Side-chain swaps in a minibinder against a polysaccharide pyruvyl transferase domain protein

The target is a polysaccharide pyruvyl transferase domain-containing protein from Synechococcaceae.

Target sequence: MHRDVMANPLFYIFGYYGSKNAGDEAFKLAFRSLLPSGSELRFLRPSELAGDRDLADLIRRRVEQGQARLIVGGGAIIGEPYFWEHLPAGTPFHIISADIGSRDFLLSRYQQSLGMARVSWIRSEADAELLSGLAPGAGPIQFLPDIVHSVRPLASTIARVSAMAPLDRSRALLERMAAHCENTVAPEQLRQKSMAIFLSDHYYDYRTIASSNVLEGIERNAADTLYLSRLRQALDEILQYYNLYFFSLSYWFNSIDVYVAYRLARFSRLAPFYNLVNRYLDPGEILDLMSYFDAAISMKFHGLVFPLSAGVPVMNLGSSKKNRDLAQQMGLLSVLPEEFTVPRFLQALKQVESPEYGTSLAETQRLAHEAILAAFATPGLWS

Starting binder: DEPERLNEFFFRILKRLYRRSRRLRSSGNPENRPIIRIVDRLFEAVARFSREVGNFLYRKRFS

Predicted starting complex, target first:
């Protein structure tokens, strides 16, 4: 019977799942979109295997018997030993949408990550190049854009929103967001444009700044105060043109992004006009909401990808390596914390608003999406 | 689950401290400035403690 032939395999997909980080959870949407229709997908943390030898053995046997496939990714996982040490021993996998997590170079950690990889698709060109030189026995190591570029807002939302006049769109957005925000503006105070803002509790490259050195910690705190004051001034200036919506991708208490928004908003006389999302939103909801926005700014990696995937022009504010790599890949404007001034931000925003910028980003985003589709269509990828 | 309930507890405290700071600032009363400083310092202390607890629990969840 045709029903007895396995048409689609079972996929075990290891990543940073279950951490209340919508960026990491967005990989679930991407894998559901990209893997064969009807596939069974099981999303796991490697630590779930640490206490469950029977599950690890079951996964290994299913992969050995051709009944399942193993994927590791996405995220900044390469070189993070706690991630790799619990995977089923001797079991091949594909690495998808990963980059280097640890900048403390330890060759054995990189080799541990790559050792059983048949394919490694790395979301950073520089990391792919570095890793290729370090693991000569591993399967192919290639750059591939982050797979979250492959997910889109709902077609029905796009159709409905594209038919709205700007003020009607802003009103519909407010109605949709009111239950999720600490503050919301009154309908009569709405602007015709809306901006999505993705702040990060680690808006500098935290491995450079979050040193255990006390002197560096004191210097970072002073720079943080000045930066946030300048950012607040810039945001207060643009309130005359934009409804501001502050999103948090991370809601785990080692990195709750909305705390930065609270720090910023509490000093603004215009704080009632800062719409502060104060609860976790599913990544599909965030992506769908992007359809309502005219522009975005982000310190978060996936706070750049979500707007790009929705056709929303976005500017990078984050100085992390992954943000800088993505900005270079996609041609994003950046105003980094180290160089932030109100005039520089306002000047960059004028460029973000230009049709030329929007057209350029749509093209680079389309190329990224096509590259992802081509990679997943590789003959024999799942054999 | 216990780590998630603790996460929500810290988040609730910080939301209340933010709201208190905003209410005091909105009054415009300069006599509130010392109280605002205390509330804001408490916000930062709780946020730092939450981060330290969260880092420990993050390592347990993912290691």

All structures and binding outcomes here are computed predictions, not measurements.

Problem: The starting binder is the first working design. What does R51D, in its second helix, do?

Solution: Predicted affinity falls sharply. Binder Arg51 forms a salt bridge with target Asp201 and lies against Asn254. Aspartate touches target Tyr204 and Asn254 but loses the bridge, and placing an acid near Asp201 probably adds to the cost.

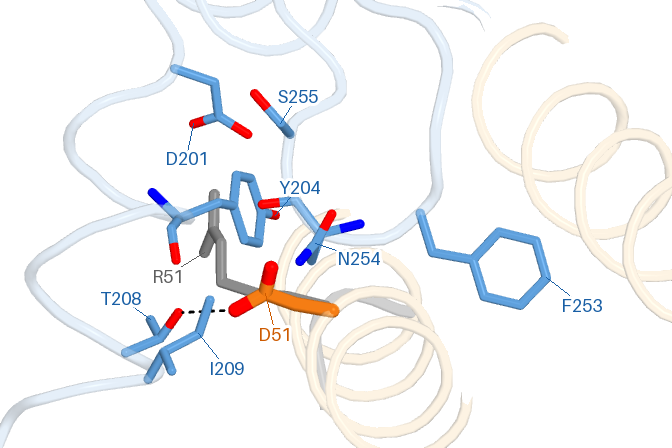
R51D near target Asp201, Tyr204 and Asn254, with the old side chain gray, the new one orange and target residues blue. Each close-up shows one of several predicted models, with close polar atoms joined by dashes; the text follows the consensus of the predictions, so the two can differ.

Problem: How does a variant combining R51S with the first-helix swaps Y18V and R22F fare?

Solution: It suffers a large predicted loss. Binder Tyr18 spans target Glu182, Tyr262, Ala265, Arg266 and Leu276, whereas valine reaches only Tyr262. Binder Phe22 meets target Asn183 and Ala271 but lacks arginine's hydrogen bond to the Arg266 backbone. Serine forfeits the bridge to target Asp201. Any of these could contribute.

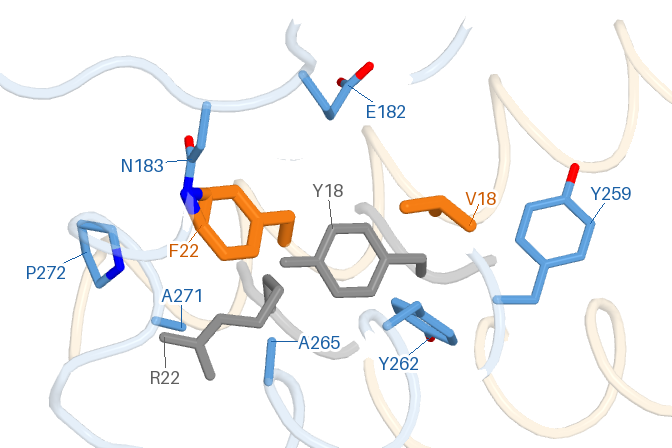
Y18V and R22F among target Glu182, Asn183, Tyr262 and Ala271.

Problem: What follows from V53A in the second helix?

Solution: Predicted affinity falls. Both valine and alanine touch target Phe253, but alanine presumably covers less of the ring. A new backbone hydrogen bond between binder Arg51 and target Phe253 does not appear to compensate.

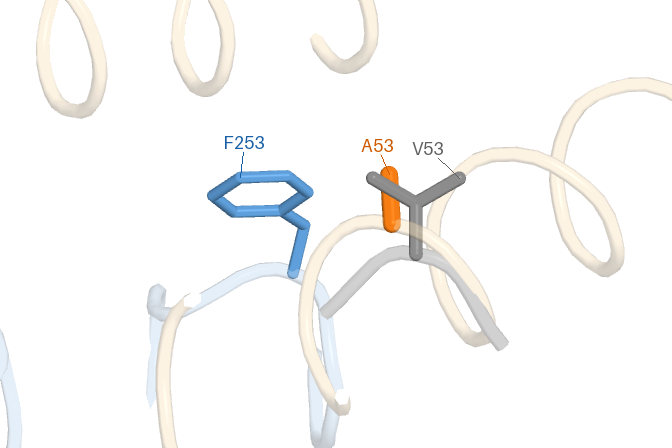
V53A beside target Phe253.

Problem: What happens with R19M in the first helix plus E44D and R51E in the second?

Solution: The result is a large predicted loss. Binder Met19 still touches target Glu182, without arginine's salt bridge. The shorter binder Asp44 keeps the bridge to target Arg266 but loses Arg263, and binder Glu51 cannot pair with target Asp201. Lost charge pairing is a likely cause, though no swap is isolated.

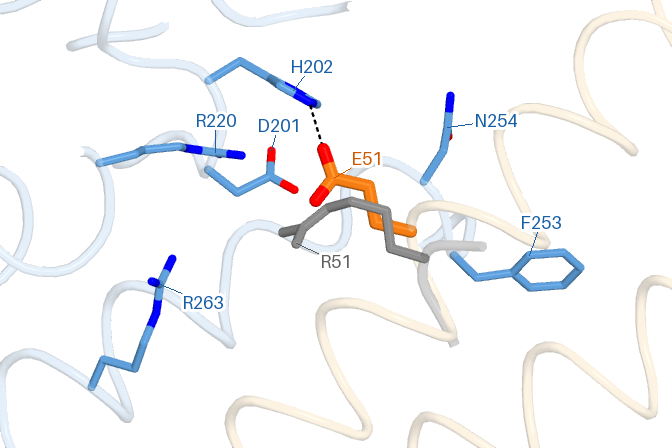
R51E near target Asp201, Phe253 and Asn254.

Problem: How does R61Y, in the binder's terminal loop, compare with the working design?

Solution: It brings a predicted loss. Binder Arg61 hydrogen-bonds to the backbone of target Gly18 and rests against Arg45 and Trp252. Tyrosine keeps only the main-chain bonds to target Arg45 and Ser47. The lost contacts seem to outweigh any relief from removing a positive charge beside Arg45.

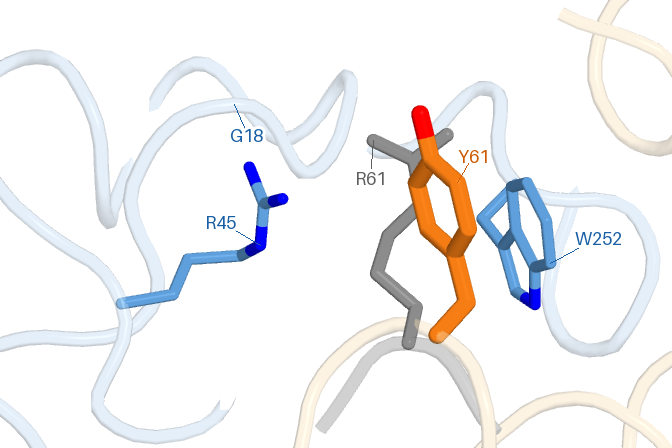
R61Y with target Gly18, Arg45 and Trp252.

Problem: What is the effect of R25F in the first helix?

Solution: Predicted affinity falls steeply. Binder Arg25 hydrogen-bonds to the backbone of target Arg266 and leans on Phe267. A phenylalanine side chain cannot make that bond, but the variant's modelled placement is too uncertain to show what it does instead.

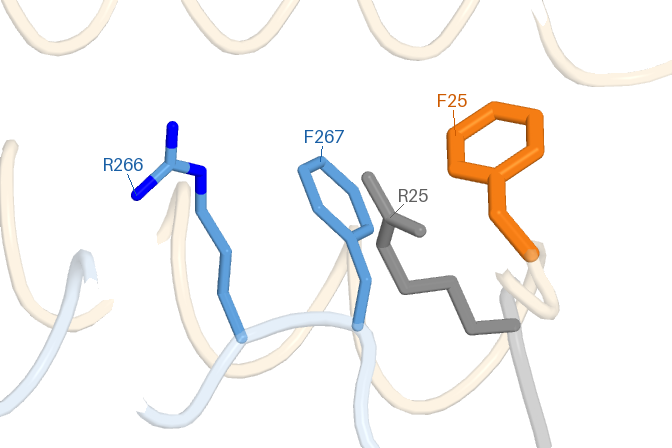
R25F near target Arg266 and Phe267.

Problem: Does N7S, early in the first helix, help or hurt?

Solution: It gives a predicted loss. Binder Asn7 hydrogen-bonds to the backbone of target Tyr251 and Phe253, while serine bonds to that of Tyr251 and Asn254. The salt bridge from binder Glu8 to target Lys20 also disappears. Asparagine's longer amide may fit this target loop better.

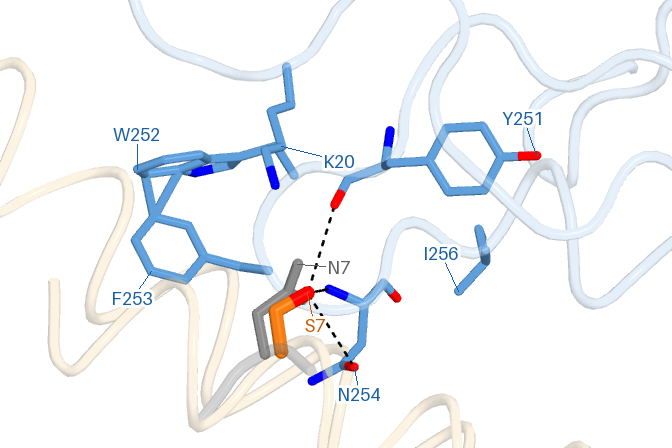
N7S beside target Tyr251, Phe253 and Asn254.

Problem: What comes of K15E in the first helix, S50Q in the second and S63I at the chain's end?

Solution: Predicted affinity rises, and this variant becomes the working design. Binder Lys15 lies against target Tyr262 and Asn278; glutamate hydrogen-bonds to Asn278, despite nearby Glu182. Binder Ser50 only grazes target Phe253 and Tyr259, whereas glutamine settles against both and hydrogen-bonds to Tyr259. Binder Ile63 trades serine's contact with target Tyr82 for Trp252 and Phe253. Better coverage of aromatic rings may help, but the credit cannot be divided among the swaps.

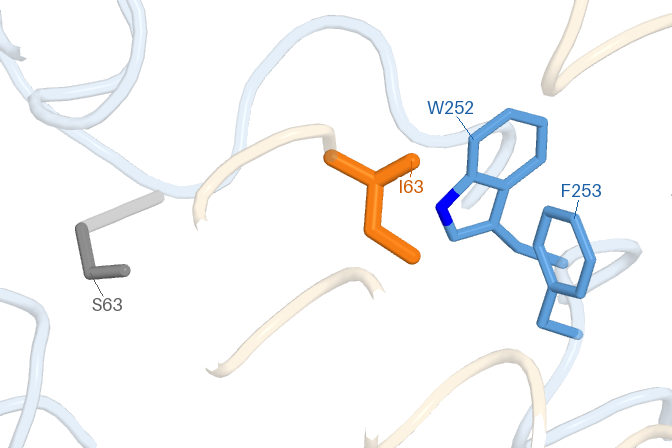
S63I with target Trp252 and Phe253, the old binder superimposed on the new pose.

Problem: With those swaps in place, what does L14V in the first helix do?

Solution: It yields a predicted gain and joins the working design. Leucine and valine both touch target Tyr259, so the local contact does not explain the gain. Elsewhere, binder Pro3 now reaches target Phe253 and binder Phe11 reaches target Ile256, suggesting that the smaller side chain lets the helix sit more snugly.

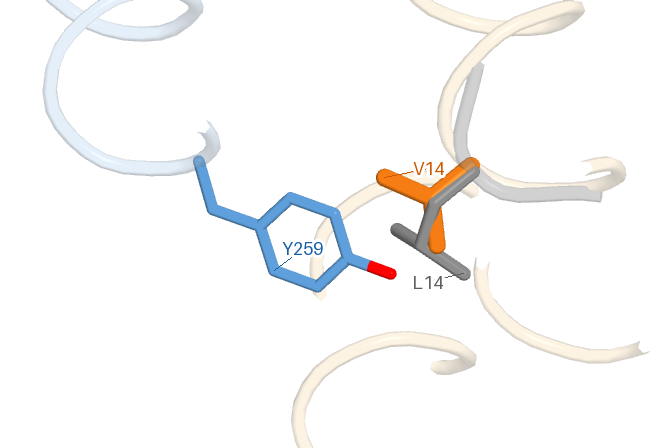
L14V beside target Tyr259.

Problem: How does the working design respond to F11L in the first helix with D40P and E44S in the second?

Solution: The predicted loss is large. Binder Phe11 nestles among target Tyr251, Ile256, Val258, Tyr259 and Asn278; leucine retains only Ile256 and Tyr259. Binder Ser44 loses glutamate's bridges to target Arg263 and Arg266. Binder Pro40 hardly reaches target Arg266, which aspartate contacts, and may distort the helix. Each swap is a plausible cause.

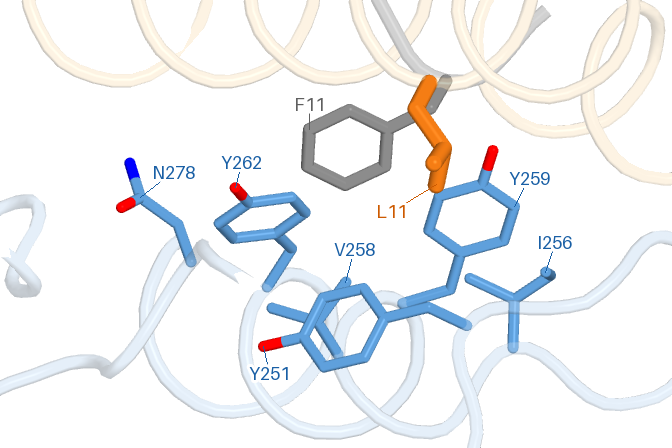
F11L among target Tyr251, Ile256, Val258 and Tyr259.

Problem: What happens when G54E adds a side chain to the second helix?

Solution: Predicted affinity falls. Glycine only brushes target Phe253, while glutamate contacts both Phe253 and Asn254. However, binder Asn55 loses its hydrogen bond to target Asn254, and binder Pro3 leaves target Phe253. A charged group may crowd this loop or be costly to shield from water.

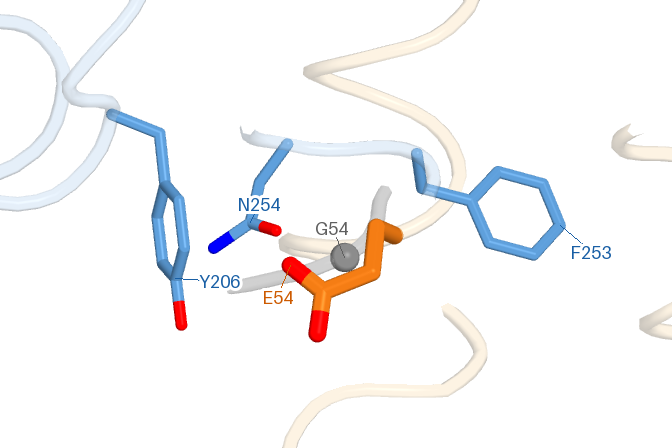
G54E near target Tyr206, Phe253 and Asn254.

Problem: What results from R12Q in the first helix with R41A and Q50Y in the second?

Solution: Predicted affinity falls a long way. Binder Tyr50 touches target Phe253 and Ile256 but gives up glutamine's contact and hydrogen bond with Tyr259. Binder Ala41 loses arginine's contact with target Ile218, and binder Gln12 loses only a glancing approach to target Tyr251 and Asn278. The second-helix swaps look likelier causes, though neither is tested alone.

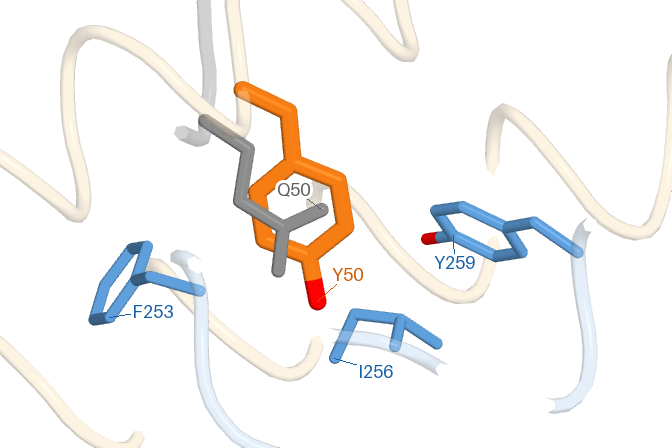
Q50Y with target Phe253, Ile256 and Tyr259.

Problem: How does N7Y fare alongside the second-helix swaps A45E and R48S?

Solution: A large predicted loss follows. Binder Tyr7 keeps the hydrogen bond to the backbone of target Tyr251 and reaches Ile256, but loses the bond to Phe253. Binder positions 45 and 48 lose touch with target Ile218 and Val214, respectively. Both the altered loop fit and the lost hydrophobic contacts may matter.

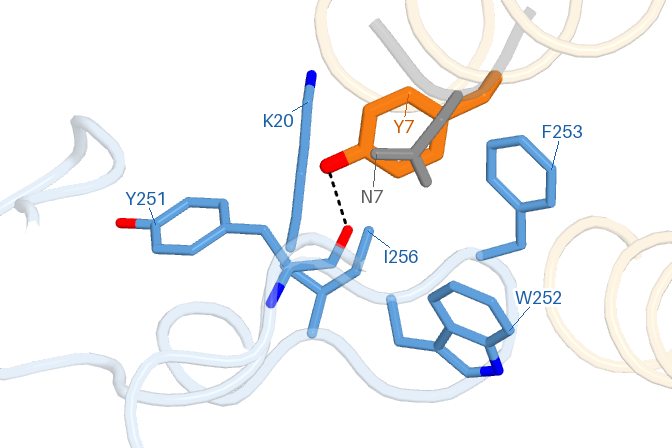
N7Y among target Tyr251, Trp252, Phe253 and Ile256.

The best design carries L14V, K15E, S50Q and S63I, with a large predicted gain over the start and a confidently modelled interface.

Final sequence: DEPERLNEFFFRIVERLYRRSRRLRSSGNPENRPIIRIVDRLFEAVARFQREVGNFLYRKRFI

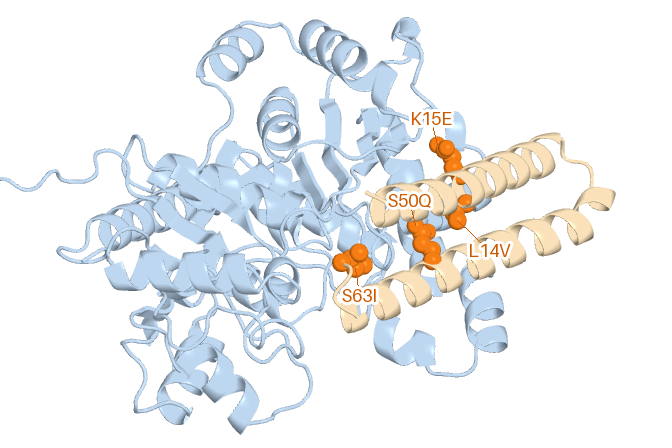
The final complex, target pale blue and binder pale orange, with side chains that differ from the start as orange spheres.

The predictions favor a binder that covers target Trp252, Phe253 and Tyr259 while hydrogen-bonding to the nearby backbone. Single swaps support binder Asn7 for those bonds, valine over leucine at 14, valine over alanine at 53, and glycine over glutamate at 54. Combined swaps suggest, less firmly, aromatic residues at binder positions 11 and 18, hydrogen-bonding Glu15 and Gln50, and hydrophobic Ile63.

Around that core, the predictions favor long, charged binder side chains: Arg25 at the target's Arg266 backbone and, on combined evidence, Arg22 there too, Arg19 facing target Glu182, and Glu44 bridging target Arg263 and Arg266. Binder Arg51 and Arg61 are preferred in the starting design, although their contacts differ in the final one. The changes to avoid are acids at binder position 51, aromatic replacements for backbone-bonding residues, and probably a shorter side chain at 44 or proline within the second helix.